Mutations in a minibinder against a SpoVG family protein

The target was a SpoVG family protein from Ruminococcus.

Target sequence: MKIHASINRMVNKEDSAIKAYASVTMDGMFAVHGLRVIETEKGRFVNMPSTSYTDKDGNKQYSDTFHAITKSARTAVNQAVLNAYDLKLQQVQQTDIEVENTPDEEMSEPEDEPEPELSM

Starting binder: SSSSAAKLLRRRKKKAFVKQIGKMYKRQEDLYDKVDEEGKEDSPETREIYRRMESEMNSFTNRYLDEEEEEMEREEREEEELRRRRRRASSS

The two are predicted to dock like this:
């Protein structure tokens, strides 16, 4: 099963536990939205989506919509989302540096794969 | 300032949340390792255990994250209202 992830939005607030919102596709045939990247002291984790509703007593309840039921599936989703997050984070950091040192321009490089080593 | 006190409270809530969710994720990893040692990783019983564990983690996490999102939205509305009031005041 092939999992592809994309980061829909980065969260720039330091006091937020949420660092990004993400979506995944499975085998190019199913899409799941509403995943969230969360930073903890032990690293970054992927929160799976759910829906909420208000029960008859007025209390908010949650119903799961998508989650892994095997270790390999959980690992695949985690790796896809966190790798996409790491790449997006590098783009944001690299853009901030480039804005200070180079003019703005059409840097949307189409390329295949970035390649360059990361950092230096 | 009340803004500084609000930020400190939010940081304390975040620290408590991330500590607890880290413990829950470690429990998940330990369970995965135990199931691997027993060779039961694709049984229906194991899938049910994983489903329950994910549901518990999800319930805990979504409660906190949804509250955090509502607070952030409320703060954005208040900031926008203050900016509109300041623009009116400065134009006179």

All structures and effects on binding described here were computed, not measured.

The first step, V18→E in helix 1, yielded a binder predicted to grip the target more firmly than the starting design. Both side chains packed against T40 on a target strand, so the local contacts did not explain the gain. Elsewhere, binder K15 gained a salt bridge with target E41, while binder D33 lost one with target K71. The mutation was kept, and this variant became the reference.

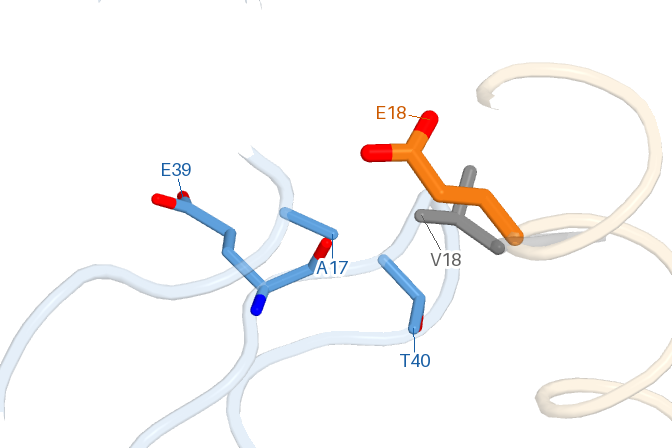
V18→E beside target A17, E39 and T40, with the old side chain in gray, the new one in orange and target residues in blue. Only one of the repeated predictions is pictured each time, with dashes for its possible hydrogen bonds; the text follows the consensus of the predictions, so the two can differ.

The K14→Y variant, also changed in helix 1, was predicted to bind about as strongly as the reference. Lysine had rested on A17 in a target loop, close to the like charge of target K19. Tyrosine removed that charge and also reached target T40, but apparently to no net benefit, and it was not kept.

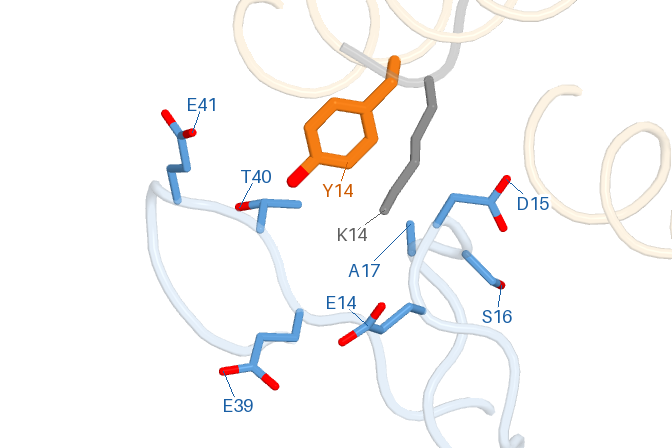
K14→Y with target residues E14 to A17 and E39 to E41.

Against the reference, Y64→W in helix 2 was predicted to make a poorer binder. Tyrosine had only grazed target A17, whereas tryptophan packed against it. The added contact did not account for the loss, though the larger ring may have been awkward to accommodate beside this loop. Tyrosine stayed.

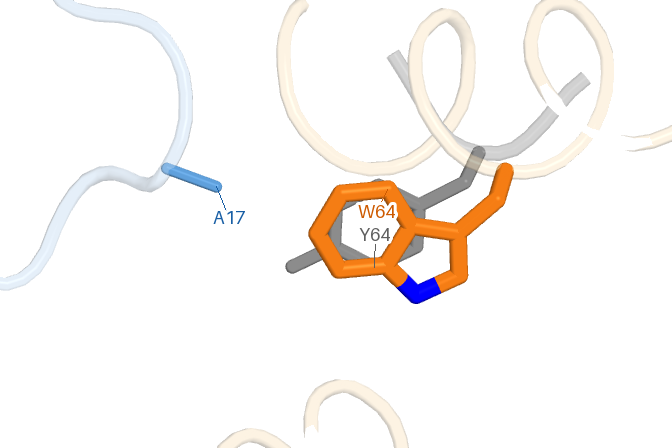
Y64→W next to target A17.

Modelled in complex with the target, the R47→N variant seemed a weaker binder and was dropped. The long arginine in helix 2 had lain against T70 in a target loop, while the shorter asparagine only brushed target I69. Further along the helix, binder D66 and E69 both lost their salt bridges to target R36, suggesting that the effect spread beyond the mutated site.

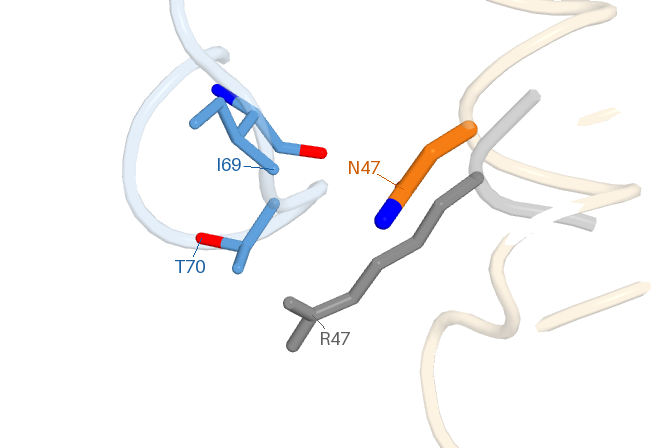
R47→N near target I69 and T70.

Together, F17→Y/Y25→K/R63→Y gave a binder expected to hold the target about as firmly as the reference. In helix 1, position 17 went from glancing contacts with target A17 and I38 to packing on target F45, which position 25 touched as either tyrosine or lysine. In helix 2, position 63 lost a hydrogen bond to the target K60 backbone and most of its contact with target Y62. Gains and losses may have cancelled, and none of the three was kept.

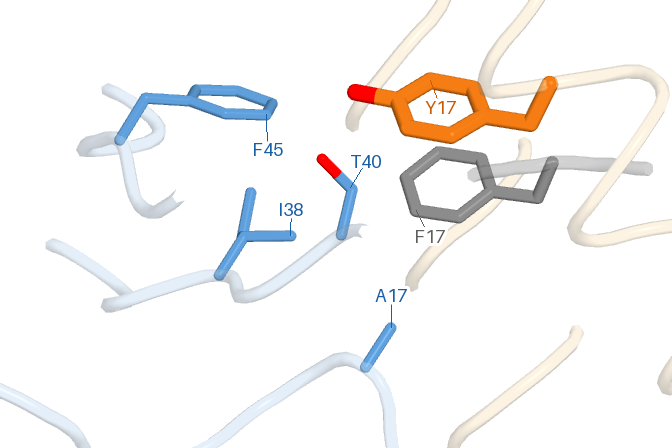
F17→Y among target A17, I38, T40 and F45.

For K14→Q, predicted binding was again about as strong as in the reference. Glutamine removed the positive charge near target K19 but traded packing on target A17 for faint contact with the D15 to A17 loop. As with tyrosine, neutralizing this position seemed to offer little, and lysine stayed.

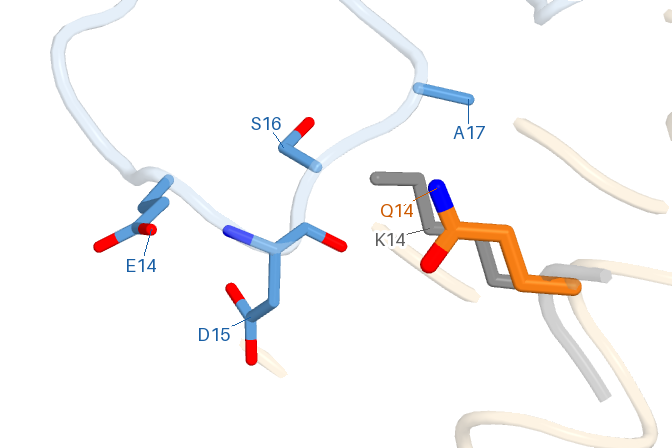
K14→Q beside target E14, D15, S16 and A17.

E75→K, in helix 2, was predicted to leave a poorer binder than the reference and was discarded. Glutamate had formed a salt bridge with K13 in a target loop, whereas lysine made no lasting contact. Replacing an attractive charge pair with two positive side chains was the likely cost, although salt bridges from binder K15 and D36 also disappeared.

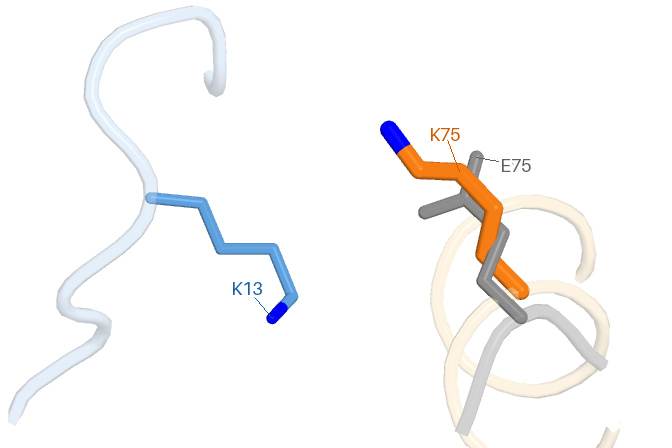
E75→K and target K13.

The K15→R/Y32→R/R63→Y variant appeared to bind more weakly in the model and was not taken forward. In helix 1, arginine at 15 lost the salt bridge to target E41, and arginine at 32 still packed on target K71 but brought a positive charge near R74 of the same target helix. Tyrosine at 63 again gave up the hydrogen bond to the target K60 backbone. Any of these could have contributed.

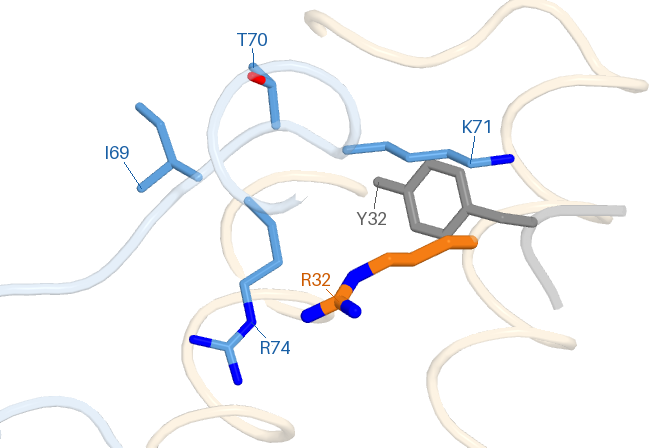
Y32→R with target I69, T70, K71 and R74.

L65→I produced a binder with a looser predicted grip than the reference. Leucine in helix 2 had packed against target I18, R36, I38 and N47, and isoleucine kept all but N47. The neighboring binder D66 also lost its salt bridge to target R36. Branching close to the backbone may have altered how the helix sat on the target strands, so leucine was retained.

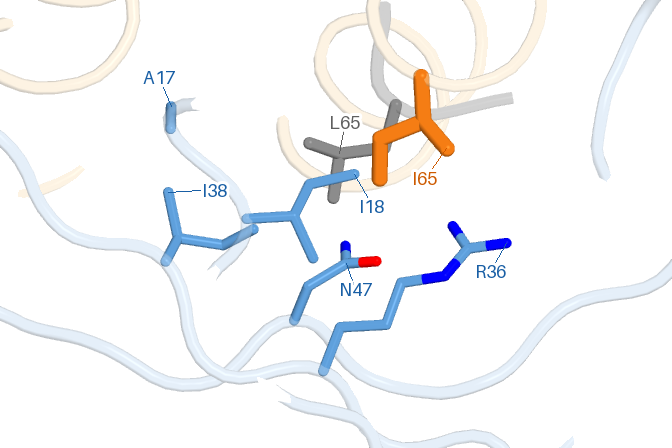
L65→I among target A17, I18, R36, I38 and N47.

The S55→D variant was computed to bind less strongly than the reference and was set aside. Serine in helix 2 had hydrogen-bonded to D64 on a target strand, while aspartate had no stable partner. A hydroxyl can donate a hydrogen bond to a carboxylate, but a second carboxylate would tend to be repelled, which probably explained the result.

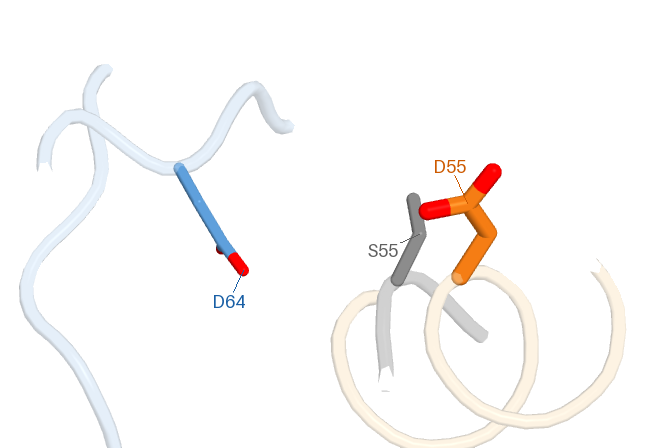
S55→D and target D64.

Compared with the reference, K14→R was predicted to make a better binder. Arginine kept the packing on target A17 and added a hydrogen bond to the target D15 backbone, and its charge no longer lay close to target K19. Neither tyrosine nor glutamine had made that bond, so the reach and hydrogen-bond donors of arginine plausibly mattered. The new reference carried V18→E/K14→R.

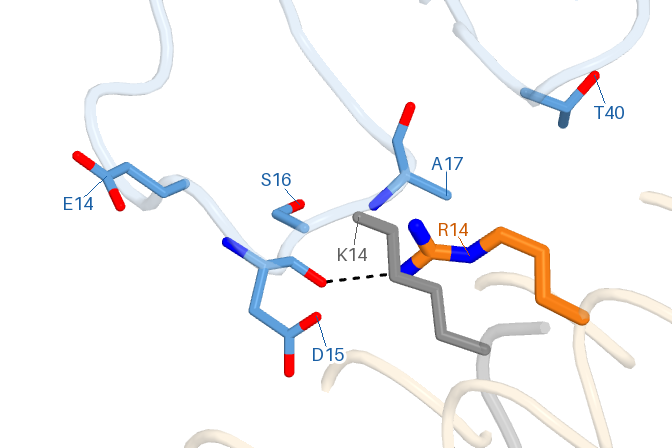
K14→R with target E14, D15, S16, A17 and T40.

In the modelled complex, the D66→Q variant looked a far weaker binder and was rejected. Aspartate in helix 2 had formed a salt bridge with target R36 and had both hydrogen-bonded to and packed against target Y62. Neutral glutamine only skimmed target K60 and Y62, and binder Y32, R47 and Y50 lost contacts around target T70 and K71. The short acid appeared to be an anchor for the helix.

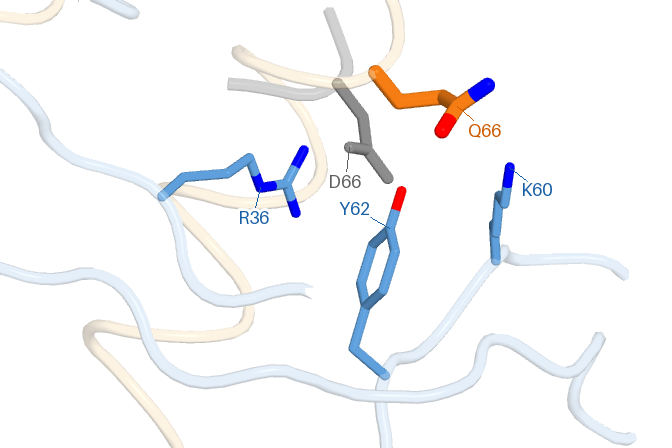
D66→Q near target R36, K60 and Y62.

A89→S yielded a binder predicted to grip the target about as firmly as the reference. Neither residue, near the end of helix 2, made sustained contact with the target, so the hydroxyl presumably had nothing to contribute. Alanine stayed.

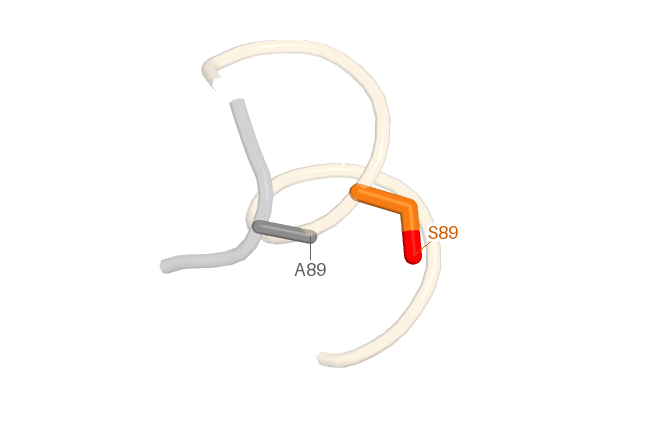
A89→S, with no target residue close enough to be drawn.

The E18→H variant was predicted to bind far less strongly than the reference. In the current model, glutamate had packed on target T40 and K42 and hydrogen-bonded to the target E41 backbone, despite lying near that residue's like charge. Histidine kept only the T40 contact, and binder R14 came off target A17. The ring apparently could not replace the flexible acid, which was retained.

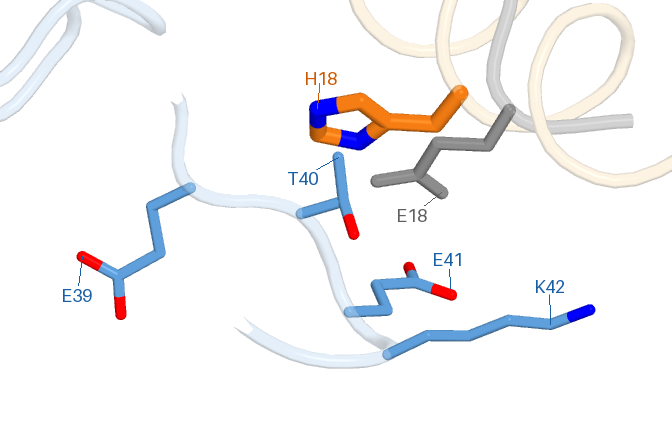
E18→H beside target E39, T40, E41 and K42.

Against the same reference, E18→Q was expected to give a poorer binder. Glutamine hydrogen-bonded to the target E39 backbone, packed on target E39 and T40, and made a main-chain hydrogen bond with target E41, but lost target K42. Since valine, histidine and glutamine all fared worse than glutamate, the negative charge probably helped, perhaps through its proximity to K42. Glutamate stayed.

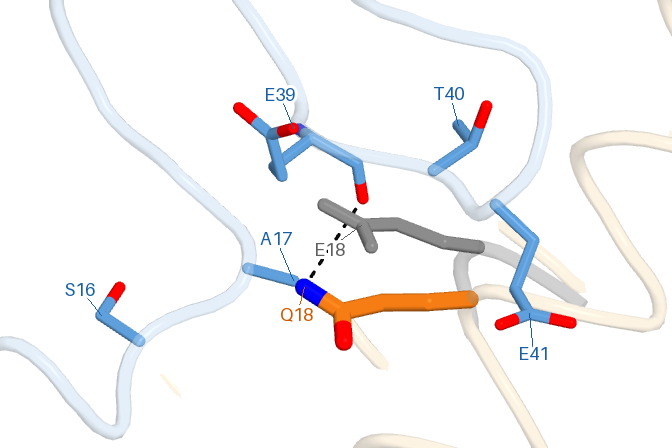
E18→Q with target S16, A17 and E39 to E41, the old binder laid onto the new pose.

In the modelled complex, the R11→M variant seemed about as good a binder as the reference. Arginine in helix 1 had made no lasting contact with the target, and methionine only grazed target D15. Elsewhere, binder Y50 gained a hydrogen bond to the target T70 backbone, while binder Y32 lost one to the target K71 backbone. Position 11 appeared to contribute little with either side chain, and arginine stayed.

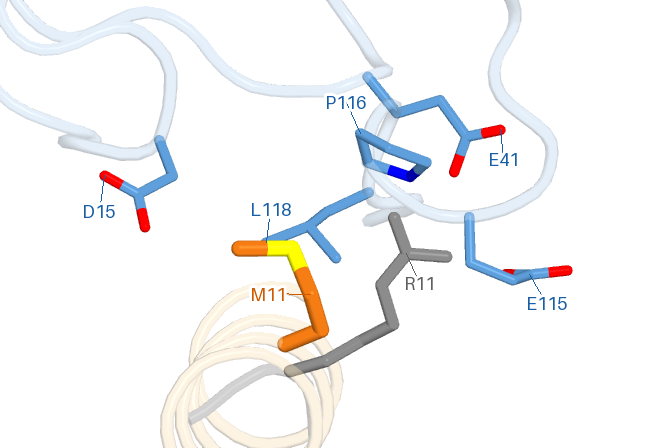
R11→M with target D15, E41, E115, P116 and L118.

Y25→Q/N62→S/L65→A yielded a binder predicted to grip the target more firmly than the reference. Tyrosine at 25 had by then no lasting contact, and glutamine just reached target F45. Serine at 62 kept the asparagine's contacts with target S50 and Y62, but exchanged hydrogen bonds to target R36 and the M48 backbone for one to target N47. Alanine at 65 retained only target I18. Meanwhile, binder N58 gained hydrogen bonds to target N47 and the M48 backbone, and binder T61 packed on target I38. Smaller side chains may have let helix 2 settle closer to the strands, but no single mutation could be credited. All three were kept.

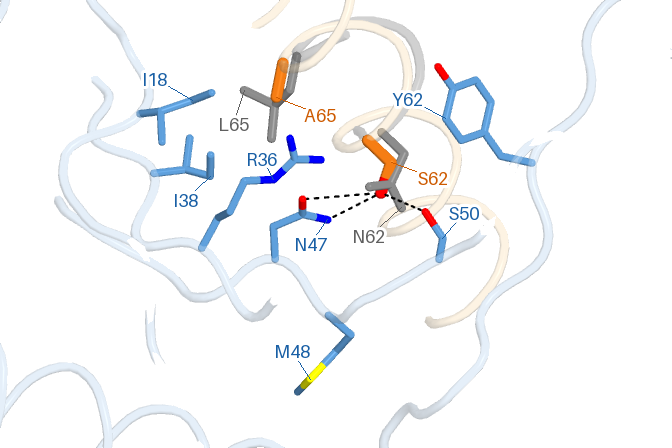
N62→S/L65→A among target I18, R36, I38, N47, M48, S50 and Y62.

The best design overall carried K14→R/V18→E/Y25→Q/N62→S/L65→A. It was predicted to bind far better than the starting design, and its interface was modelled with confidence.

Final binder: SSSSAAKLLRRRKRKAFEKQIGKMQKRQEDLYDKVDEEGKEDSPETREIYRRMESEMNSFTSRYADEEEEEMEREEREEEELRRRRRRASSS

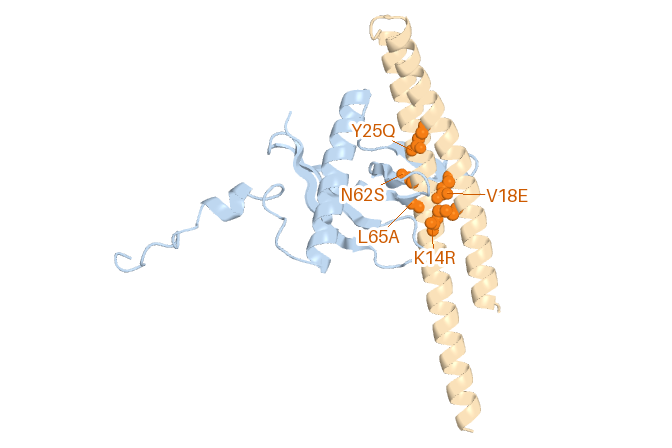
The whole final complex, with the target in pale blue, the binder in pale orange and side chains that differ from the start as orange spheres.

The predictions favored a binder whose helix 1 offered arginine at 14 to the target D15 to A17 loop and glutamate at 18 to the target T40 to K42 stretch. On helix 2, they favored aspartate at 66 against target R36 and Y62, with N58 hydrogen-bonding to target N47, M48 and D64 and T61 packing on the strands. Small residues at 62 and 65 did well in the one combination tried, alongside glutamine at 25. Binder Y32, Y50 and E54 covered the target region from A68 to R74, and an acid near the end of helix 2, E76 in the final model, paired with target K13.

The changes to avoid, according to the predictions, were above all glutamine at 66 and histidine at 18. Glutamine at 18, asparagine at 47, tryptophan at 64 and isoleucine at 65 were also disfavored, as were like charges facing the target, namely aspartate at 55 near D64 and lysine at 75 near K13.